The target was a PAAR motif protein from Burkholderiaceae.

Target sequence: MRDISGRDVAREGDTTDHGGTVTEGASDYTQLGIPVALDGHLVECPKCGGTYPIIATGSMTHKGKRVAYLGDKTACGAVLMRRV

Starting antibody Fv, numbered sequentially along each chain: VH: QVQLQESGPGLVKPSQTLSLTCSFSGFSSPISNMDAGWIRQPSGKGLEWLAHINSDDDKYYNPSLKSRLTISKDTSKNQVSLKITSVTAADTAVYFCARIIGFVLAFESWGQGTLVTVSS VL: DIQMTQSTSSLSASVGDRVTITCRASQSVGKYVNWYQQKPGKAVKLLIYWAYFLQSGVPSRFSGSGSGTDYTLTISSLQQEDFATYFCQQSYDNPSTFGQGTKLEIK

In silico complex, binder last:
């Protein structure tokens, strides 16, 4: 599931460049059994000391919410990355 | 949780430099990772943004104050400071420091404020 | 500079009322509008950021909406603790600017 730029979807459990973790995903929309993250889904951020929503910029939607992709940012500016 | 506390002189004479300090405490992450800023409110009036310092030590100022402002960060003391030169009675206000959410630029957490009076 | 105008300076309401506070920007600000609550003797509290994101710990009766130049803060069922002054702020352009405030008073 990639956008036009080749970015893969973000998922619950993915990380950030702030050392954070995506803690939410759409249970009814999965990639390989893992819930896909959407706009507004929460990310814990140890660097910024808080929990911040994803700000998704892609055009794909699920039930009216934009799908999040790797490279999207959170409200604190953390960048979504695949868990290694 | 993050706690912010302003410290200032209370009373300053006209033409002097006003110096303010904001202390951050209760926190596991270093202040070097945070955006911070200053806002003021004259008695019974609206809020005026003054300055912002980001995690890269970039500094942003309200242009209307014509370079009278200096914001700085001391990461070893967990402090952010503001100086206002050549103060007048118009600088009498409650001064707030705040933590800023880095990308969205919202004032996430505010101090209680400190009153500064500029009086002859 | 972008001016933020809150056309109502004071608003009277009763506990349980649905309250709407409006804010108009002098130009489009791309949803980069934040809302704050101020009470005498208390620290200012962030309620909503980027038009519609609810700040952690803020009750769900608060919501925000708008686009372009017109933004609103809504309190769906007013509580006693909600009597305060409310400010909008644009974070689109430097300098960041605030509306003059709307004081919400008990009727």
């Amino acid at each position: 599931m990639r956008d036009i730029s080749g970015r893969d979807v973000a998922r619950e459990g993915d990380t950030t460049d702030h050392g954070g973790t995506v803690t939410e995903g759409a249970s009814d929309y999965t990639q390989l059994g893992i819930p896909v993250a959407l706009d507004g889904h929460l990310v814990e951020c140890p660097k910024c000391g808080g929990t911040y929503p994803i700000i998704a910029t892609g055009s794909m939607t699920h039930k009216g919410k934009r799908v999040a992709y790797l490279g999207d940012k959170t409200a604190c500016g953390a960048v979504l990355m695949r868990r290694v | 949780q993050v706690q912010l506390q302003e410290s200032g002189p209370g009373l300053v004479k006209p033409s002097q430099t006003l110096s303010l300090t904001c202390s951050f405490s209760g926190f596991s992450s270093p202040i070097s990772n945070m955006d911070a800023g200053w806002i003021r409110q004259p008695s019974g009036k609206g809020l005026e943004w003054l300055a912002h310092i980001n995690s890269d030590d970039d500094k942003y100022y309200n242009p209307s104050l014509k370079s009278r402002l200096t914001i700085s960060k001391d990461t070893s003391k967990n402090q952010v400071s503001l100086k206002i030169t050549s103060v007048t009675a118009a600088d009498t206000a409650v001064y707030f420091c705040a933590r800023i959410i880095g990308f969205v630029l919202a004032f996430e957490s505010w101090g209680q404020g400190t009153l500064v009076t500029v009086s002859s | 500079d972008i001016q933020m105008t809150q056309s109502t300076s004071s608003l009277s309401a009763s506990v349980g009322d649905r309250v709407t506070i409006t804010c108009r920007a002098s130009q489009s600000v791309g949803k980069y509008v934040n809302w704050y609550q101020q009470k005498p003797g208390k620290a200012v509290k962030l309620l909503i950021y980027w038009a519609y994101f609810l700040q952690s710990g803020v009750p769900s009766r608060f919501s925000g909406s708008g686009s372009g130049t017109d933004y609103t803060l809504t309190i769906s069922s007013l509580q006693q603790e909600d009597f305060a002054t409310y400010f909008c702020q644009q974070s689109y352009d430097n300098p960041s600017t605030f509306g003059q405030g709307t004081k919400l008073e008990i009727k």

All structures and outcomes described here were predicted computationally, and none was measured in an experiment.

VH N33→D + F103→V was predicted to bind worse than the starting design. In CDR-H1, N33 had rested against target K47, while F103 in CDR-H3 had covered target I55, K73, C76 and G77 and shared a backbone hydrogen bond with A75. The variant could not be placed reliably on the target, so neither swap could be singled out.

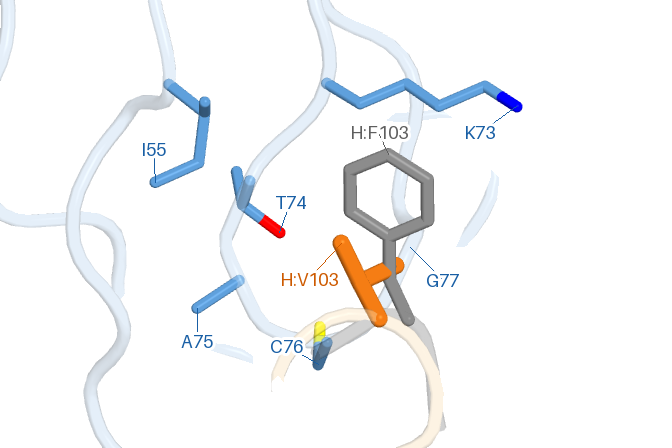
VH F103→V near target I55, K73, A75, C76 and G77, with the old side chain in gray, the new one in orange and target residues in blue. Only one of the repeated predictions is pictured each time, with dashes for its possible hydrogen bonds; the description keeps to bonds found in a majority of the models.

VH I101→R + VL Y49→I + VL F53→K scored below the starting design. VH I101 had packed against target Y52, A75 and C76, the VL framework residue Y49 against target P53 and A75, and F53 in CDR-L2 against target P53 and I55. The new binding mode was uncertain, but two positive charges plausibly suited this largely nonpolar surface poorly.

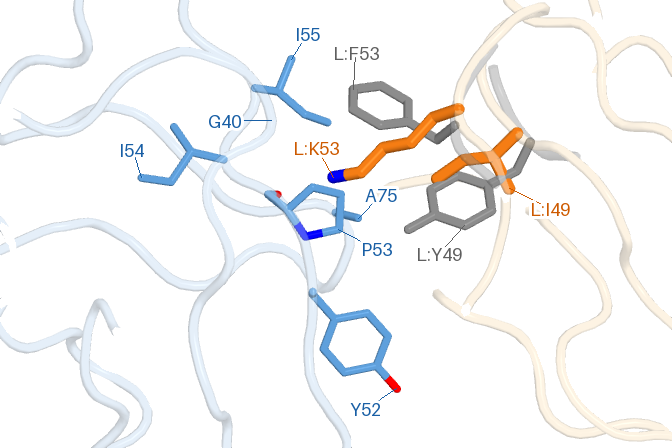
VL Y49→I + F53→K, overlaid on the earlier pose near target P53, I55 and A75.

VH F103→L + VL D93→G ranked better and became the best design so far. Leucine kept the contacts with target K73 and G77 and the backbone bond to A75, while giving up I55 and C76, so an aromatic ring appeared unnecessary. Position 93 in CDR-L3 made no stable contact before or after, and the contacts did not explain the gain.

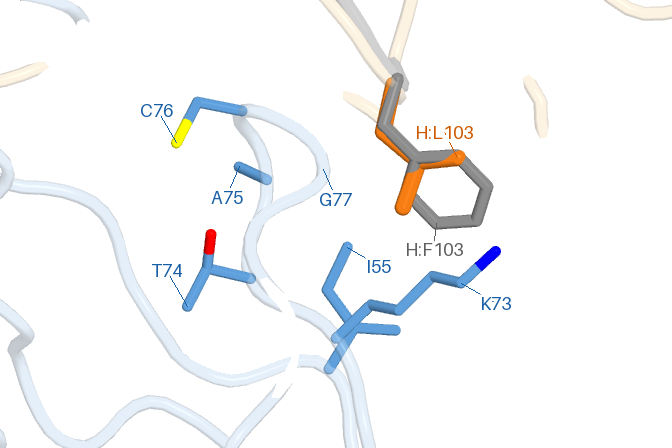
VH F103→L beside target I55, K73, A75, C76 and G77.

With VH S55→Y + I101→R, predicted affinity decreased sharply. S55 in CDR-H2 had only grazed target K47, whereas I101 had sat against target Y52, A75 and C76. No dependable pose emerged. Arginine at 101 again accompanied a loss, suggesting a poor fit for a long, charged side chain, although it was not tested alone.

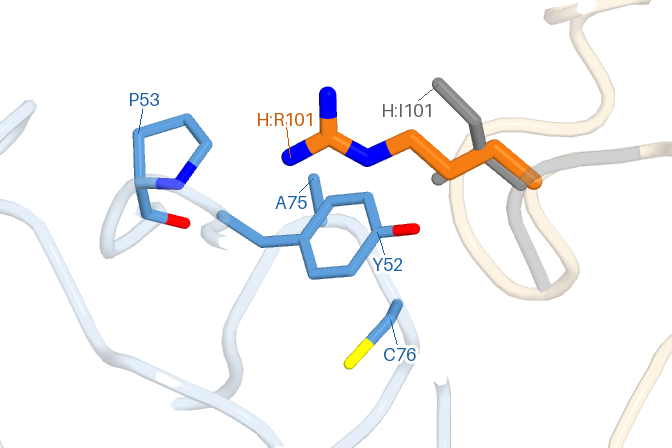
VH I101→R, overlaid on the earlier pose near target Y52, P53, A75 and C76.

VH R99→K + I101→L, both in CDR-H3, was predicted to be harmful. Lysine preserved the hydrogen bonds to target Y52 and the C48 backbone, but leucine reached only target Y52, losing A75 and C76. VH S29 and N33 also lost hydrogen bonds to the target backbone at P46, G49 and K47. Isoleucine's branching may have fitted better, though the lysine could also have contributed.

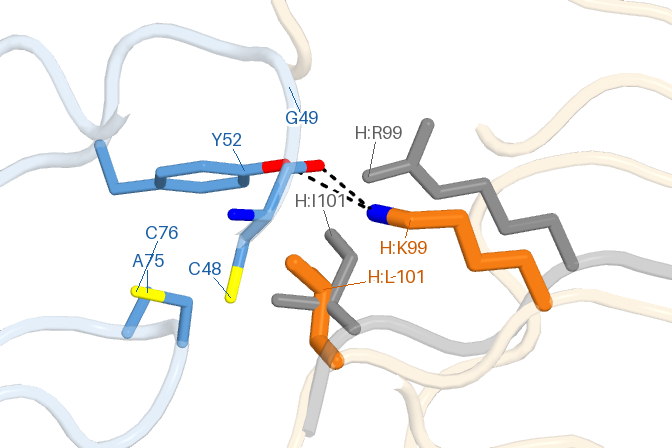
VH R99→K + I101→L beside target C48, Y52, A75 and C76.

VH S28→D + VL Y49→L ranked far worse than the best design so far. S28 in CDR-H1 had lain at the edge of target G49, and VL Y49 had leaned on target P53 and A75. Aromatic rings stack well against proline, so losing the tyrosine may have mattered, but the modelled complex was too uncertain to confirm this.

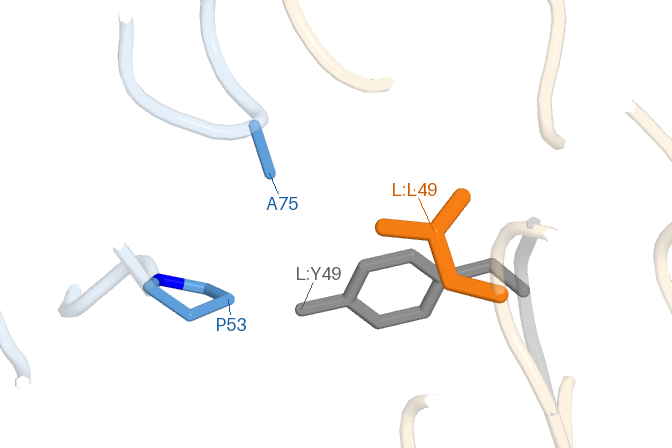
VL Y49→L, superimposed on the earlier pose beside target P53 and A75.

VH N33→D + V104→A was predicted to bind much worse. N33 had both touched target K47 and hydrogen-bonded to its backbone, and V104 in CDR-H3 had done the same with target A75. Aspartate lacks asparagine's hydrogen-bond donor, and alanine offers less nonpolar surface than valine. Without a reliable pose, either explanation remained possible.

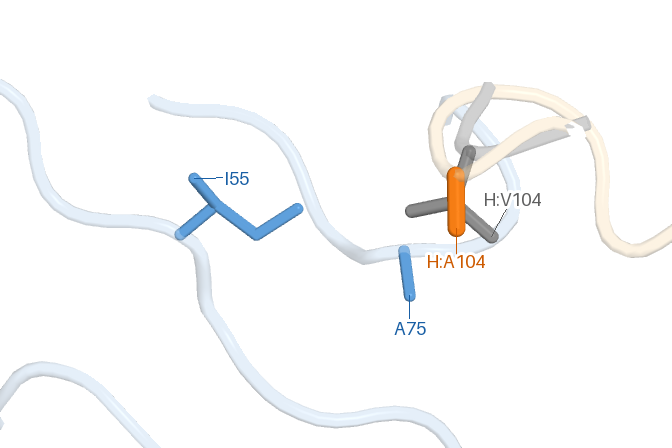
VH V104→A near target I55 and A75.

VH L105→R + F107→L scored far above the best design so far and was carried forward. Neither CDR-H3 position made steady contact with the target before or after. Elsewhere, VH E108 gained packing against target Y52 and VL F53 against target G40, while VL Y49 lost its contact with target A75. The pair may have acted indirectly by adjusting the loop's shape.

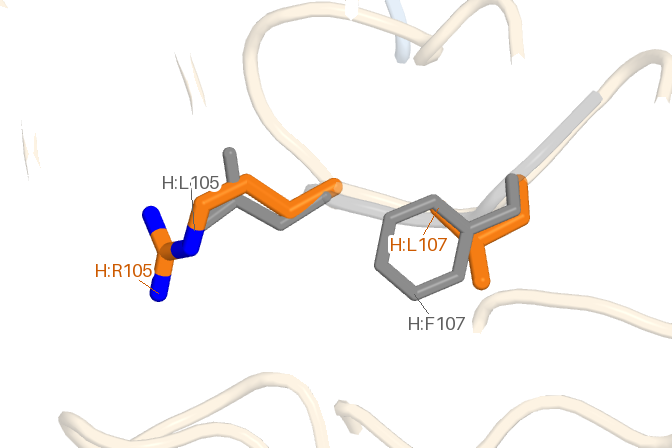
VH L105→R + F107→L, with no target residue close enough to be shown.

VH G102→P + VL Y32→W + VL Y52→K was predicted to be very harmful. G102 had brushed target A75 and C76, and proline now pressed against C76. VL position 52 exchanged a hydrogen bond with target D39 for a salt bridge, and VL position 32 formed no lasting contact. These contacts did not explain the loss, though CDR-H3 may have needed glycine's small size or backbone freedom.

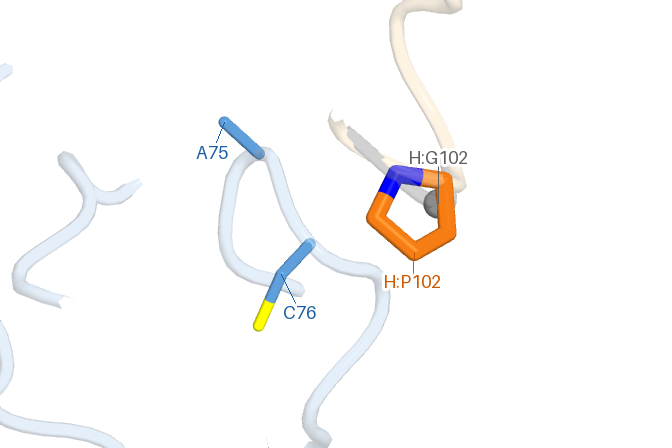
VH G102→P beside target A75 and C76.

VH I31→L + VL V33→F was predicted to be harmless, ranking about level with the best design so far, and was not kept. These CDR-H1 and CDR-L1 positions stayed hydrophobic and had no consistent target contact in either form.

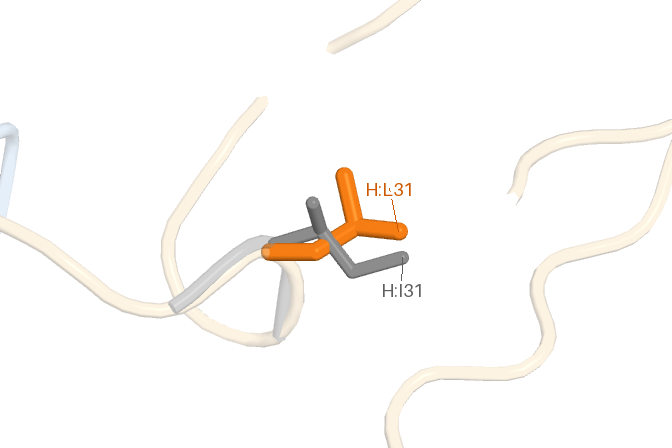
VH I31→L, with no target residue near enough to be drawn.

With VH S55→D + VH D56→K + VL P95→S, predicted affinity increased, and the variant became the best design so far. Where serine had scarcely reached target K47, VH D55 formed a salt bridge with it. The other two positions, in CDR-H2 and CDR-L3, had no stable contacts. The charge pair was a possible cause, but its effect was not isolated.

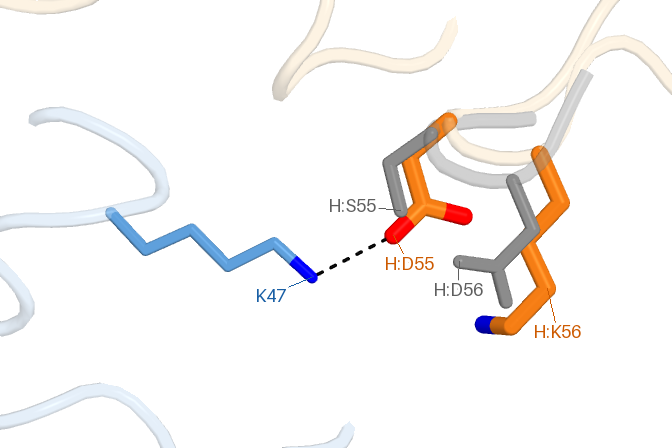
VH S55→D + D56→K near target K47.

VH S28→G + G102→Y scored far below the best design so far. Position 28 merely traded a marginal contact with target G49 for one with P46, while tyrosine at 102 lay against target C76 and G77. As with proline, added packing accompanied a large loss, consistent with a preference for glycine at this point in the loop.

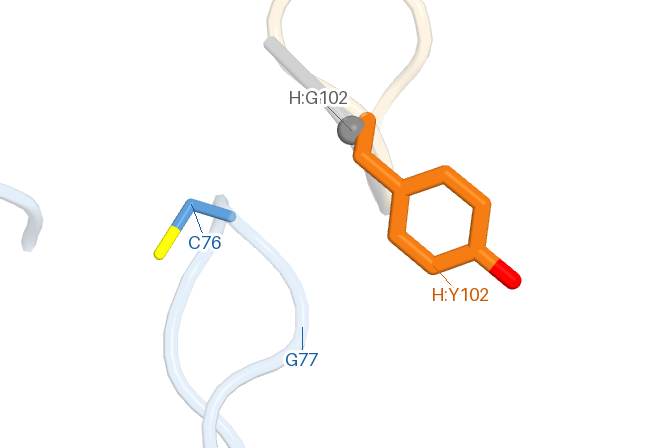
VH G102→Y beside target C76 and G77.

VL W50→M + F53→H ranked worse. Methionine retained the tryptophan's contact with target I55, which VH V104 now also touched. Histidine, however, met only I55, where phenylalanine had spanned target D39, G40, P53 and I55. The smaller, more polar ring probably covered this patch less well.

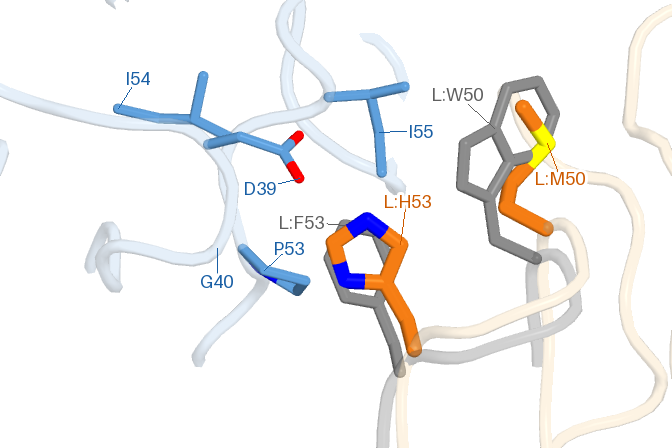
VL W50→M + F53→H near target D39, G40, P53 and I55.

VH I101→A + VH V104→F + VL W50→D was predicted to bind far worse, and its placement was unresolved. The swaps shortened the side chain against target Y52, A75 and C76, added bulk beside A75, and put a charge where tryptophan had met the nonpolar target I55. Any of these could have disrupted the fit.

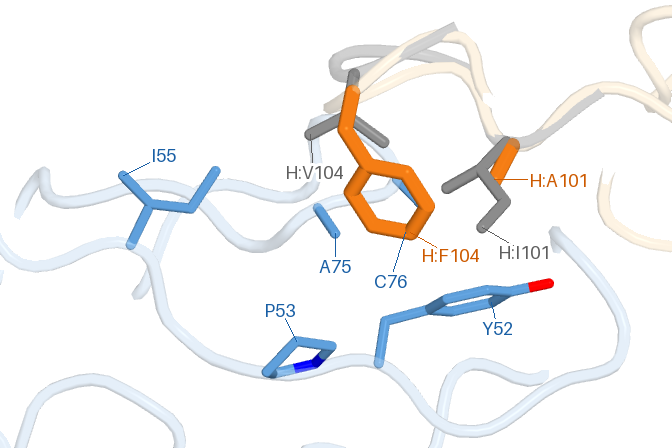
VH I101→A + V104→F, overlaid on the earlier pose near target Y52, I55, A75 and C76.

VH D55→S + VH D58→K + VL G30→D scored about the same as the best design so far and was not adopted. Restoring serine removed the salt bridge to target K47, and the other two positions had no steady contacts. The bridge therefore seemed dispensable, unless the accompanying swaps compensated for it.

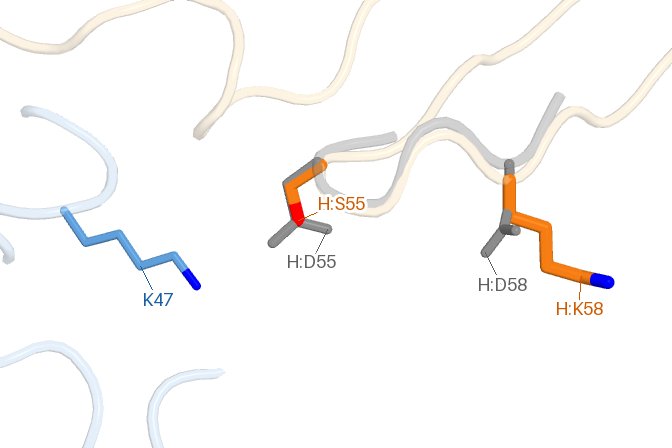
VH D55→S + D58→K near target K47.

With VH D55→E + VH I101→V + VL Y49→H, predicted affinity decreased steeply. The swaps lengthened the partner of target K47, trimmed the side chain against target Y52, A75 and C76, and shrank the ring on target P53. Although the changes were chemically modest, no trustworthy pose remained to show which mattered.

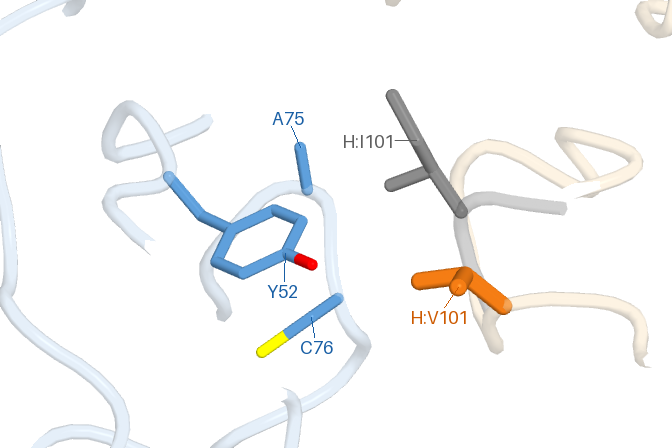
VH I101→V beside target Y52, A75 and C76.

VH V104→P + L107→F ranked far worse and gave no well-defined complex. V104 had held target A75 through packing and a backbone hydrogen bond, which proline, rigid and lacking an amide hydrogen, may have disturbed. Restoring F107 also undid half of an earlier favorable pair, so the loss could not be assigned to proline alone.

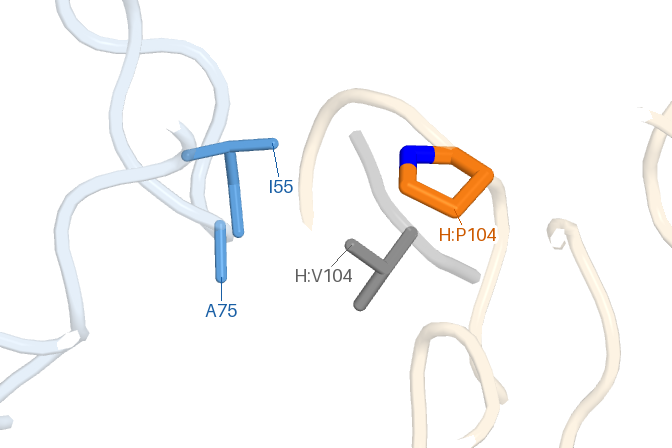
VH V104→P near target I55 and A75.

The best design overall carried VH S55→D + D56→K + F103→L + L105→R + F107→L and VL D93→G + P95→S. It was predicted to bind far better than the starting design, with a confidently modelled interface.

Final sequence: VH: QVQLQESGPGLVKPSQTLSLTCSFSGFSSPISNMDAGWIRQPSGKGLEWLAHINDKDDKYYNPSLKSRLTISKDTSKNQVSLKITSVTAADTAVYFCARIIGLVRALESWGQGTLVTVSS VL: DIQMTQSTSSLSASVGDRVTITCRASQSVGKYVNWYQQKPGKAVKLLIYWAYFLQSGVPSRFSGSGSGTDYTLTISSLQQEDFATYFCQQSYGNSSTFGQGTKLEIK

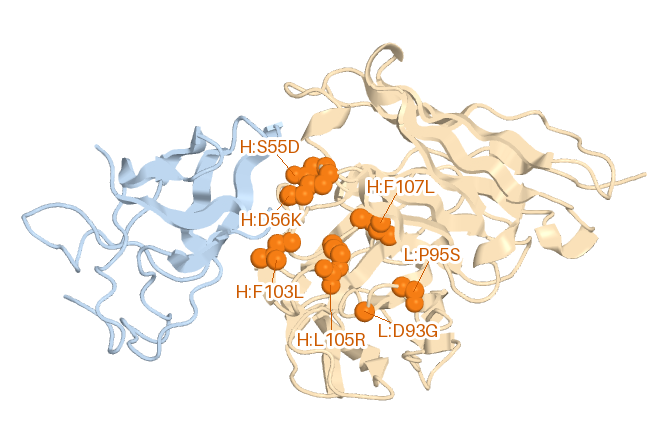
The final complex, with the target in pale blue, the binder in pale orange and side chains that differ from the start as orange spheres.

Taken together, the predictions favored a binder whose CDR-H3 fitted closely against target Y52 and the stretch from K73 to G77. In VH, this meant isoleucine at 101, glycine at 102, and the aliphatic L103 and V104, both bonded through their backbones to target A75. Polar side chains flanked this core, with VH S29, N33 and R99 hydrogen-bonding to the target backbone from P46 to C48, and VH R99 and E108 to target Y52. In VL, the predictions favored aromatic residues: Y49, W50 and F53 over target P53 and I55, and VL Y52 bonded to target D39. VH R105 and L107 were favored as a pair despite lacking steady target contact, whereas the salt bridge from VH D55 to target K47 appeared optional.

The predictions argued against putting charges on the nonpolar patch, replacing VH I101, G102 or V104 even conservatively, and shrinking the VL aromatic residues at the interface. Because every variant combined several swaps, these preferences for individual positions remained inferences.